# Minibinder interactions with a bacterial cupin

The target is a bacterial cupin.

Target sequence: MNTLTKLLAGLTVGAMALTAHAGDDTLISVPNSAALKWQDVPNTQGAVSYANVEGDLFGKGPYSAYVKFKKGVDNGLHQHTQVLPTVVLAGTFYAVIDGKRVEYPAGAYYKLPADLVHESGCTAEADCLLFQYQADAFDLKPVKG

Starting binder sequence: QEQFFKNLEKMFLEFVGNADPKDPEELMEEFQEEFENFVEENGGDDLSEEEMEELADLYEKMQKMALFAFYFKQ

Predicted structure:
């Protein structure tokens, strides 16, 4: 088997894997999240970026997405109208609820209930990588004060 | 058509970079006004129904992104 035949075989397999089918009944397969389309959130001075798997984090309807926070970034006091399941994949993310701070290192999972007022952010030691998904749209509601 | 949406993206980026609202309600009011003015001034009447649906989806997305960015200002 010559080099050209190996390259064509590899391209054929890679093309099939890379051409994940769009649609409701289509297999979605992301063996390497770095290959997704990463986008900066505008006007965050490079502090936050995301990559959608299904749907759109900032769009309407259900989604799943990876989110990166630079170390030391704090989201301020806010709440969400829907439950927000979160898996921490790298760094340590934290939440503050009623003055109680909990830290979530890589491997941790948490799910905020709907309408729970909290603060969250990435600790100063390393950048954070999260995976988030919602059966309904993502939002942010400010808390007065 | 393609130029309309590219120019809309440029307007949005300029808006979020330059806006200095006091609170989220003012941000939302200012963005809505800026967005509506852009559509009127840049040929929104010429968009197809499909493009109008895309425009509505972009409005909601841009609102969320602007609110998200508001919380990262110190």
């Amino acid at each position: 088997m010559n080099t050209l035949t190996k390259l064509l075989a590899g391209l054929t397999v890679g093309a099939m894997a890379l051409t994940a089918h769009a649609g409701d009944d289509t297999l979605i397969s992301v063996p390497n999240s770095a290959a997704l389309k990463w986008q900066d959130v505008p006007n965050t001075q490079g502090a936050v970026s995301y990559a959608n798997v299904e749907g759109d984090l900032f769009g309407k309807g259900p989604y799943s997405a990876y989110v990166k926070f630079k170390k030391g970034v704090d989201n301020g006091l806010h709440q969400h109208t829907q439950v927000l399941p979160t898996v921490v994949l790298a760094g340590t993310f934290y939440a503050v609820i009623d003055g109680k701070r909990v830290e979530y290192p890589a491997g941790a999972y948490y799910k905020l209930p709907a309408d729970l007022v909290h603060e969250s952010g990435c600790t100063a030691e390393a950048d954070c990588l999260l995976f988030q998904y919602q059966a309904d749209a993502f939002d942010l509601k400010p808390v007065k004060g | 058509q393609e130029q309309f949406f590219k120019n809309l993206e440029k307007m949005f980026l300029e808006f979020v970079g330059n806006a200095d609202p006091k609170d989220p309600e003012e941000l939302m009011e200012e963005f809505q006004e800026e967005f509506e003015n852009f559509v009127e001034e840049n040929g929104g009447d010429d968009l197809s129904e499909e493009e109008m649906e895309e425009l509505a989806d972009l409005y909601e997305k841009m609102q969320k992104m602007a609110l998200f960015a508001f919380y990262f200002k110190q």

All structures and binding effects described here are computed predictions, and none has been measured.

## The C-terminal end of binder helix 3

In step 1, F72V is predicted to be helpful and becomes the baseline. Binder Phe72 lies against target Thr44, Ala47, Val48, Phe69 and Val73, whereas valine reaches only Thr44 and Val48. The pose shifts and binder Tyr71 gains target His78, so the smaller side chain may let the helix settle more favorably.

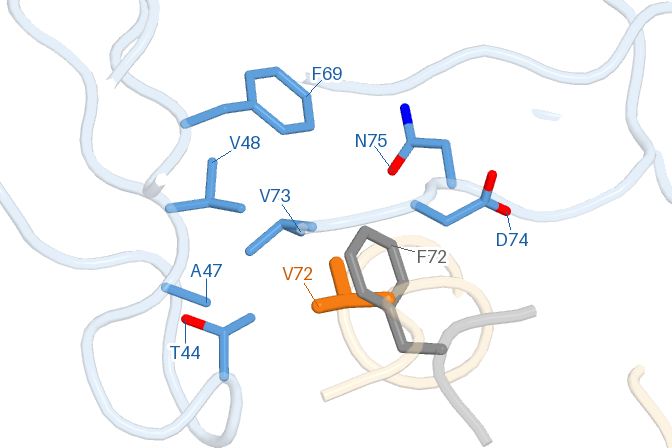
F72V near target Thr44, Val48 and Phe69, with the old side chain gray, the new one orange and target residues blue. Here and below, any dashes link polar atoms that lie close in one sampled model; only those that persist from model to model count as bonds in the text.

Step 2, K73N, comes out ahead in the prediction and is carried forward. Binder Lys73 forms a salt bridge and a backbone hydrogen bond with target Asp74. Asparagine instead hydrogen bonds to the backbone of target Asn43, an attachment that may suit a short polar group. Elsewhere, binder Asp57 now packs against target Lys60.

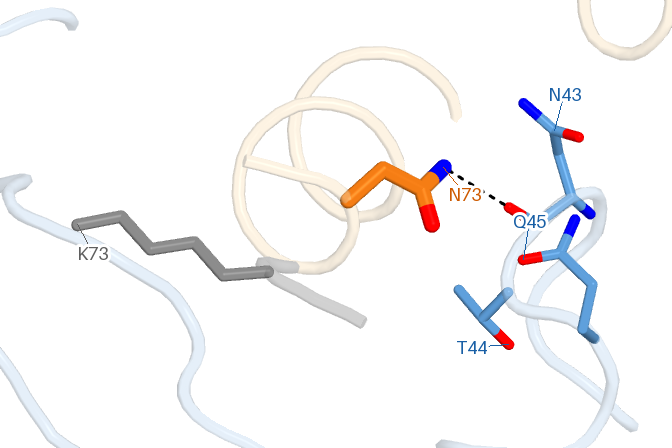
K73N beside target Asn43, Thr44 and Gln45, with the old binder overlaid on the new pose.

F68L/Y71W, in step 3, is predicted to be harmless but no improvement, so the baseline stands. Leucine at binder position 68 keeps target Val41 and Phe58 but loses Val48, Phe138 and Leu140. Tryptophan at 71 adds target Asn75 and Gly76 to the tyrosine's contacts. The losses and gains may offset each other.

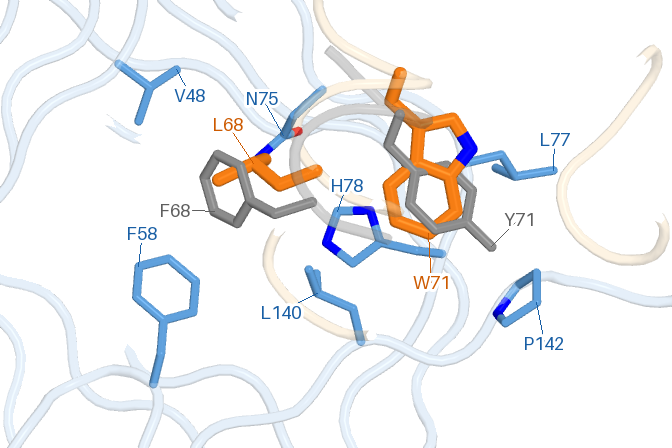
F68L/Y71W among target Val48, Phe58, Asn75, His78, Leu140 and Pro142.

With N73Q in step 4, computed binding goes down, and asparagine stays. Both binder amides hydrogen bond to the backbone of target Asn43, so the contacts do not explain the difference. Glutamine's longer, more flexible side chain may cost more to hold in place.

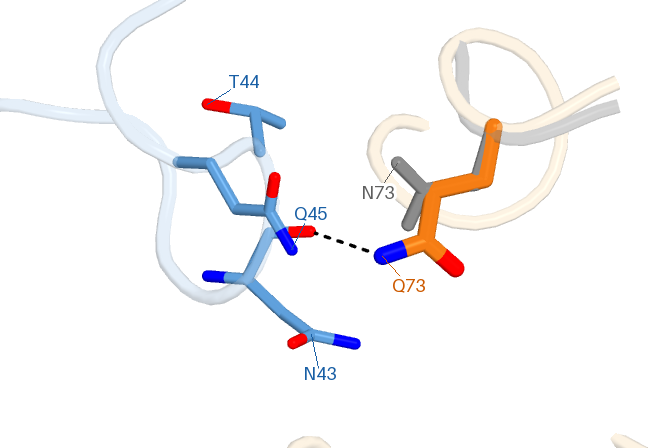
N73Q next to target Asn43, Thr44 and Gln45.

## Binder helices 2 and 3 and their connecting loop

Step 5, E49N, leaves predicted binding about the same and is not adopted. Neither side chain at this helix 3 position holds a steady target contact, so the charge probably matters little.

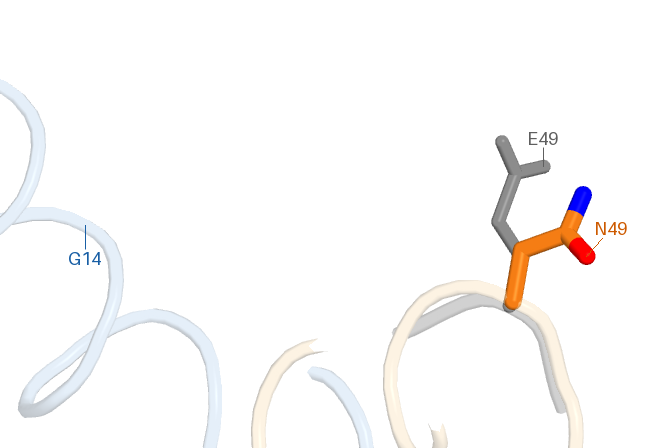
E49N with target Gly14.

The E36P/V72T variant of step 6 is predicted to bind worse and is dropped. Proline removes the contact of binder Glu36 with target Leu4 and may distort helix 2. Threonine at binder position 72 keeps target Thr44, loses Val48 and hydrogen bonds to Asn75 as the pose shifts. Either mutation could be responsible.

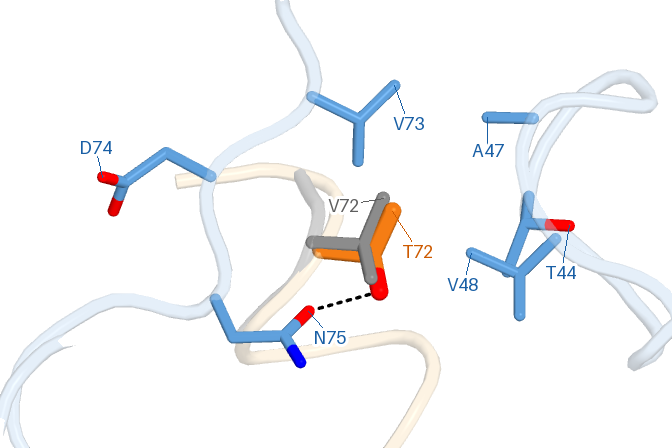
V72T near target Thr44, Val48 and Asn75.

In step 7, F35I/K64L makes no appreciable difference to the prediction and is set aside. In helix 2, isoleucine loses the contact that binder Phe35 makes with target Leu4. In helix 3, binder Lys64 hydrogen bonds to the backbone of target Gly59 and Phe138. Leucine cannot do so, but it keeps target Phe58 and rests against Phe138, Asp139 and Leu140, which may compensate.

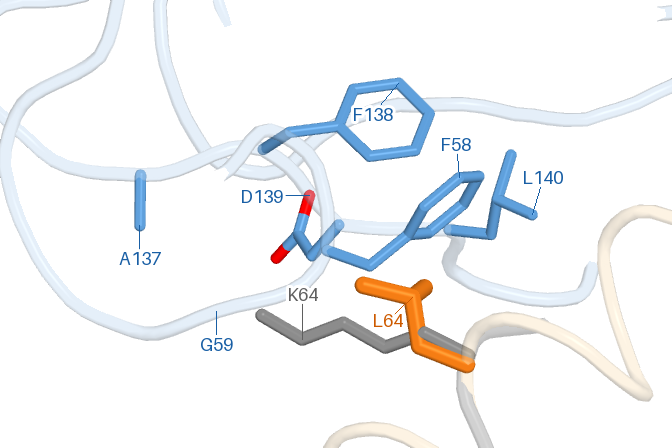
K64L beside target Phe58, Gly59, Phe138, Asp139 and Leu140.

D45A, in step 8, is expected neither to help nor to hurt, and the baseline is unchanged. Binder Asp45, in the connecting loop, only grazes target Thr3, so little appears to be lost when alanine makes no stable contact.

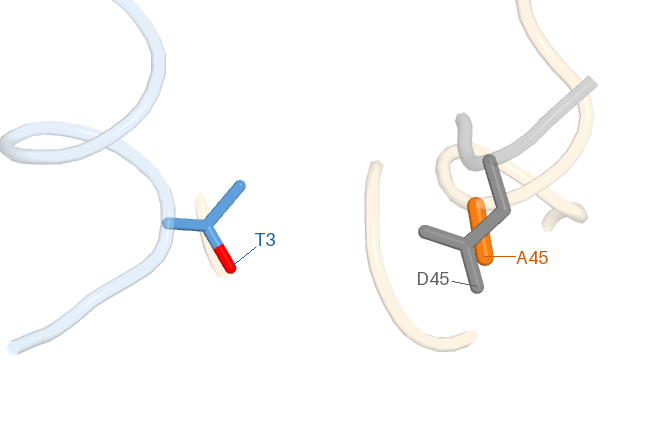
D45A with target Thr3.

Computed binding also holds level in step 9, with D45Q/E53Q, which is not kept. Binder Gln45 loses the faint contact with target Thr3, while Gln53 in helix 3 brushes target Leu11 and Lys60, where glutamate has no steady partner. Binder Asp57 stops packing against Lys60. These changes seem too peripheral to matter.

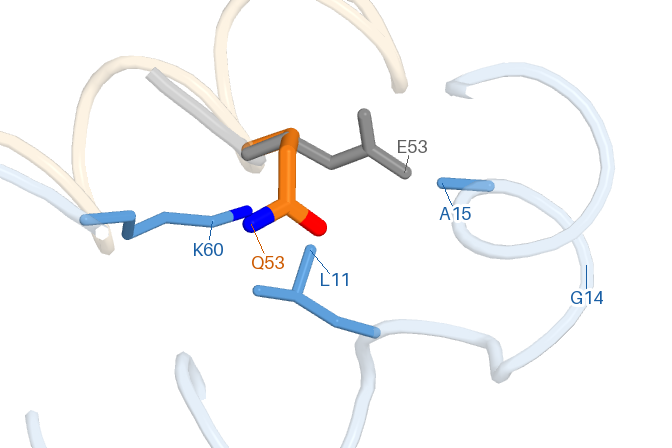
E53Q near target Leu11, Gly14, Ala15 and Lys60.

## The target-facing side of binder helix 3

Step 10, K61E, is predicted to be very harmful and is discarded. Binder Lys61 forms a salt bridge with target Asp56 while lying against Phe58. Glutamate keeps the Phe58 contact but puts a negative charge beside Asp56. Replacing attraction with repulsion is the likely cause.

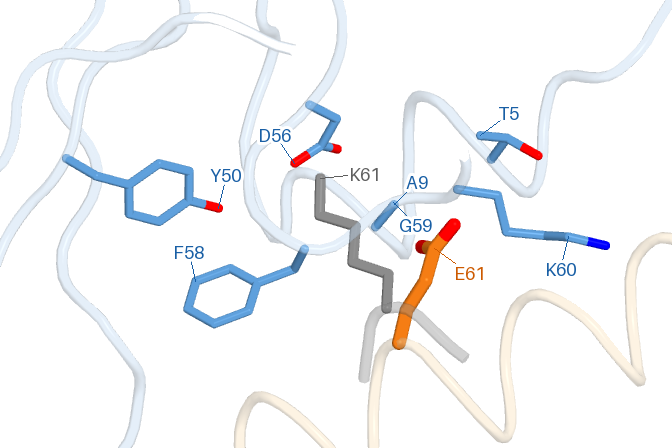
K61E near target Tyr50, Asp56, Phe58 and Lys60.

With Y71N in step 11, computed binding goes up, giving a new baseline. Binder Tyr71 rests on target His78, Leu140 and Pro142. Asparagine gives up His78, keeps the other two, meets Asn75 and Gly76, and hydrogen bonds to the backbone of Asn75 and Leu77. A small polar group seems well suited to this loop's backbone. Binder Leu67 also gains target Pro142, while binder Val72 loses target Val48.

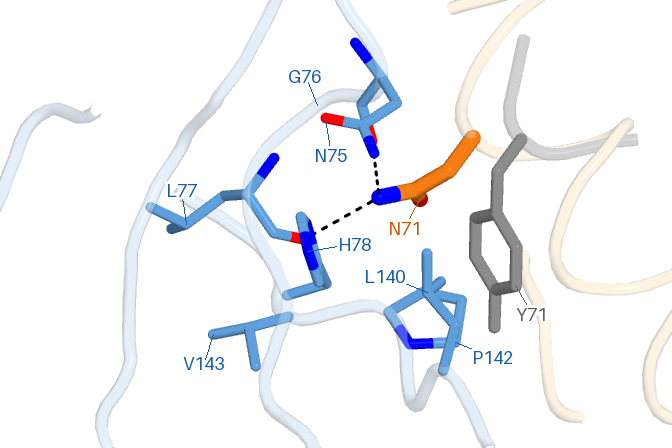
Y71N among target Asn75, Gly76, Leu77, His78, Leu140 and Pro142.

V72H, in step 12, comes out far behind in the prediction, and valine is retained. Binder Val72 now contacts target Thr44 and Asn75, but histidine keeps only Thr44. The pose shifts, separating binder Pro24 from target Pro142 and binder Lys64 from target Phe138. A bulky polar ring appears to fit poorly here, with effects that spread across the interface.

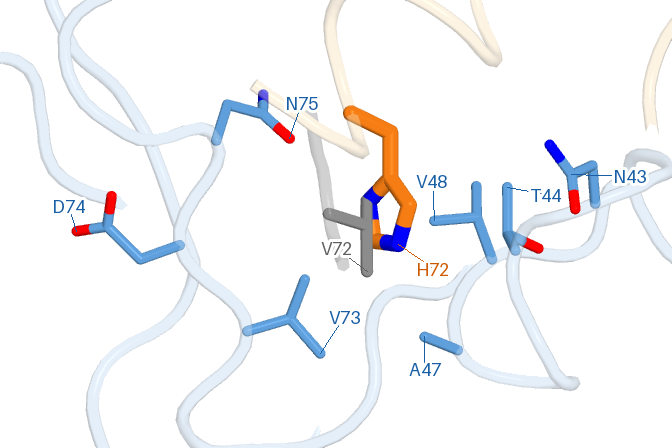
V72H near target Thr44, Val48 and Asn75.

In step 13, M65L/F70Y is predicted to bind better, and both mutations enter the baseline. Leucine at binder position 65 contacts target Pro42 and Phe58 just as methionine does. Binder Tyr70 lightly touches target Pro142, where phenylalanine has no steady contact. These small differences do not clearly explain the gain, and neither mutation can be credited alone.

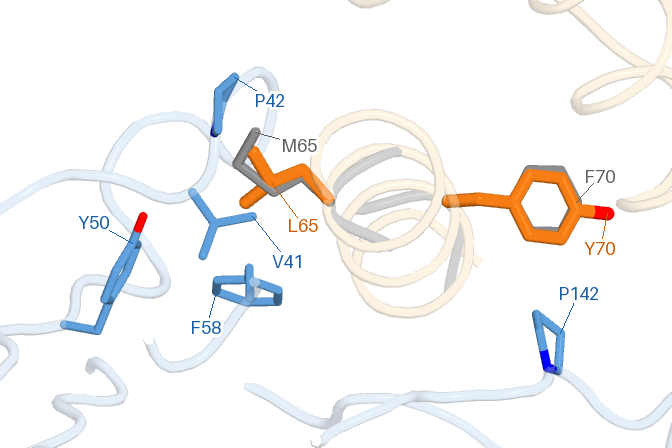
M65L/F70Y with target Val41, Pro42, Tyr50, Phe58 and Pro142.

## Binder helix 1 and the following loop

F12K, in step 14, is expected to hurt severely and is rejected. Binder Phe12 only skims target Pro42, and lysine has no steady contact. However, binder Leu13, Val16 and Asn71 also lose their packing against target Pro42, Asn43 and Asn75, respectively, while new contacts form with target Thr3 and Leu4. The phenylalanine may therefore act mainly by holding helix 1 in position.

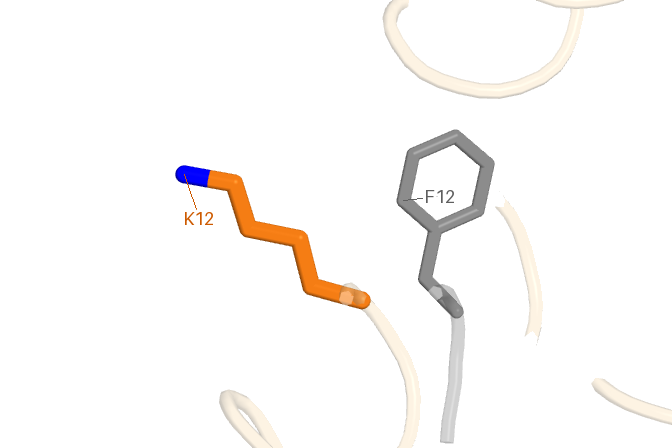
F12K, with the old binder overlaid on the new pose and no target residue near enough to draw.

Step 15, D23S, is neutral in the prediction and is not taken forward. Binder Asp23, in the loop, makes only marginal contact with target Lys144, and serine has no lasting partner. The opposite charges apparently contribute little.

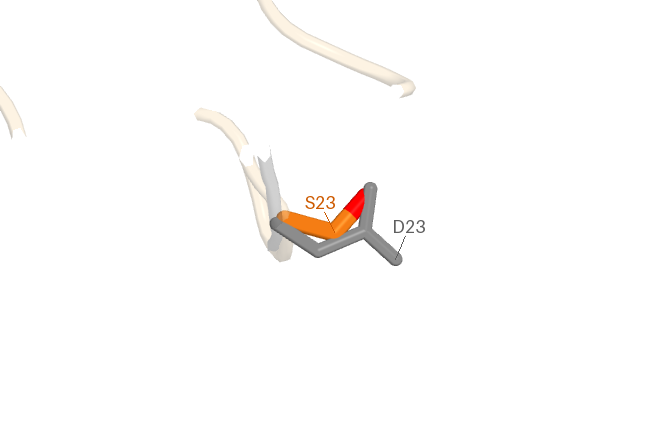
D23S, with the old binder overlaid on the new pose and no target residue within drawing range.

## Binder helix 3 near target Pro142

In step 16, Y70W is predicted to be harmful, so tyrosine remains. Tryptophan lies more fully against target Pro142, but binder Ala69 loses target Asn43 and binder Asn71 no longer packs against target Asn75. The larger ring may gain its contact at its neighbors' expense.

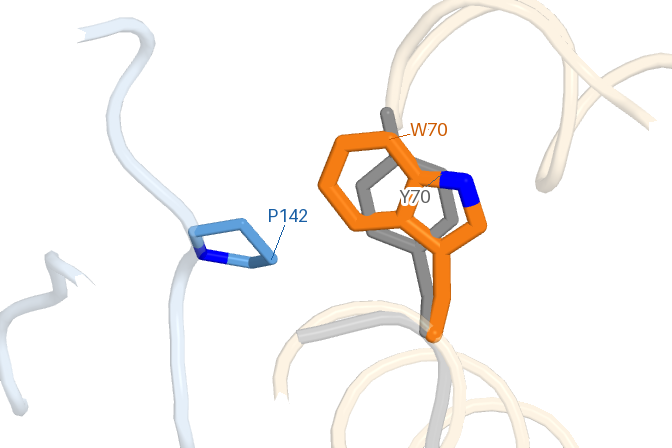
Y70W beside target Pro142.

N71S, in step 17, is predicted to bind about as well as the baseline, which keeps asparagine. Serine retains the hydrogen bond to the backbone of target Asn75 and the Pro142 contact. It loses the Leu77 bond and the packing against Asn75 and Leu140, while binder Phe68 picks up target Asn75. A small side chain that bonds to the Asn75 backbone may be sufficient.

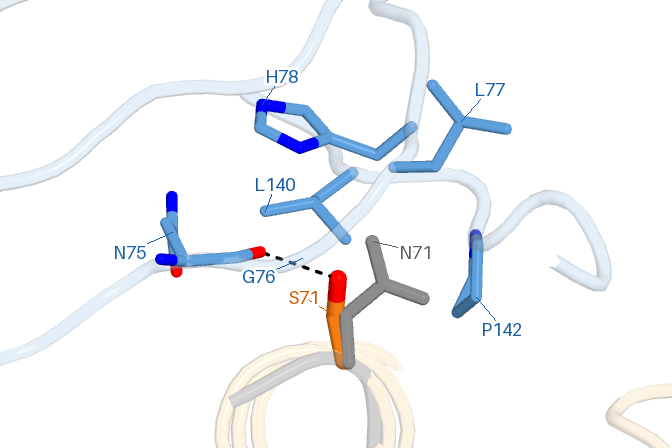
N71S near target Asn75, Leu77, Leu140 and Pro142, with the old binder overlaid on the new pose.

## The interface as a whole

The best design carries M65L/F70Y/Y71N/F72V/K73N. It is predicted to bind far better than the starting binder, and its interface is modelled with confidence.

Final binder sequence: QEQFFKNLEKMFLEFVGNADPKDPEELMEEFQEEFENFVEENGGDDLSEEEMEELADLYEKMQKLALFAYNVNQ

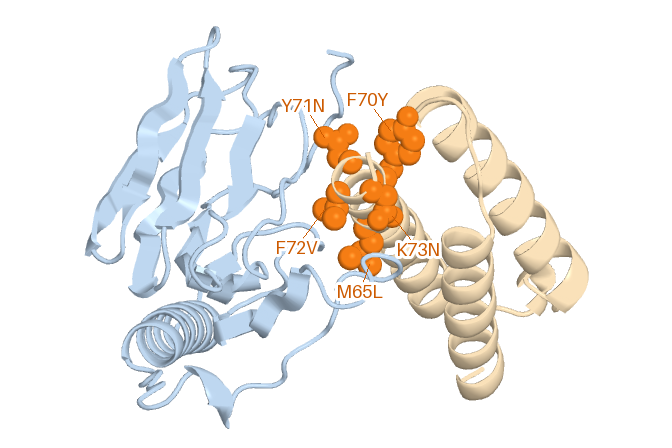
The final complex, with the target pale blue, the binder pale orange and side chains that differ from the start shown as orange spheres.

The predictions favor a binder whose helix 3 presents a nonpolar face with polar anchors. Binder Leu65 and Phe68 cover target Phe58, with Leu65 also reaching Pro42 and Phe68 reaching Val41, Val48, Phe138 and Leu140. Binder Lys61 supplies a positive charge for target Asp56, and binder Asp57 pairs with target Lys60. Position 64 appears to accept either lysine's hydrogen bonds or leucine's packing.

At the end of this helix, the predictions favor compact side chains: asparagine or serine at binder position 71 for the target Asn75 backbone, valine at 72 against target Thr44, and asparagine at 73 for the target Asn43 backbone. In helix 1, binder Leu13 and Val16 hold target Pro42 and Asn43, apparently supported by Phe12. Binder positions 23, 45, 49 and 53 tolerate the substitutions tried.

The mutations with the largest predicted penalties are glutamate at binder position 61, histidine at 72 and lysine at 12. Tryptophan at 70, glutamine at 73 and the E36P/V72T pair are also disfavored.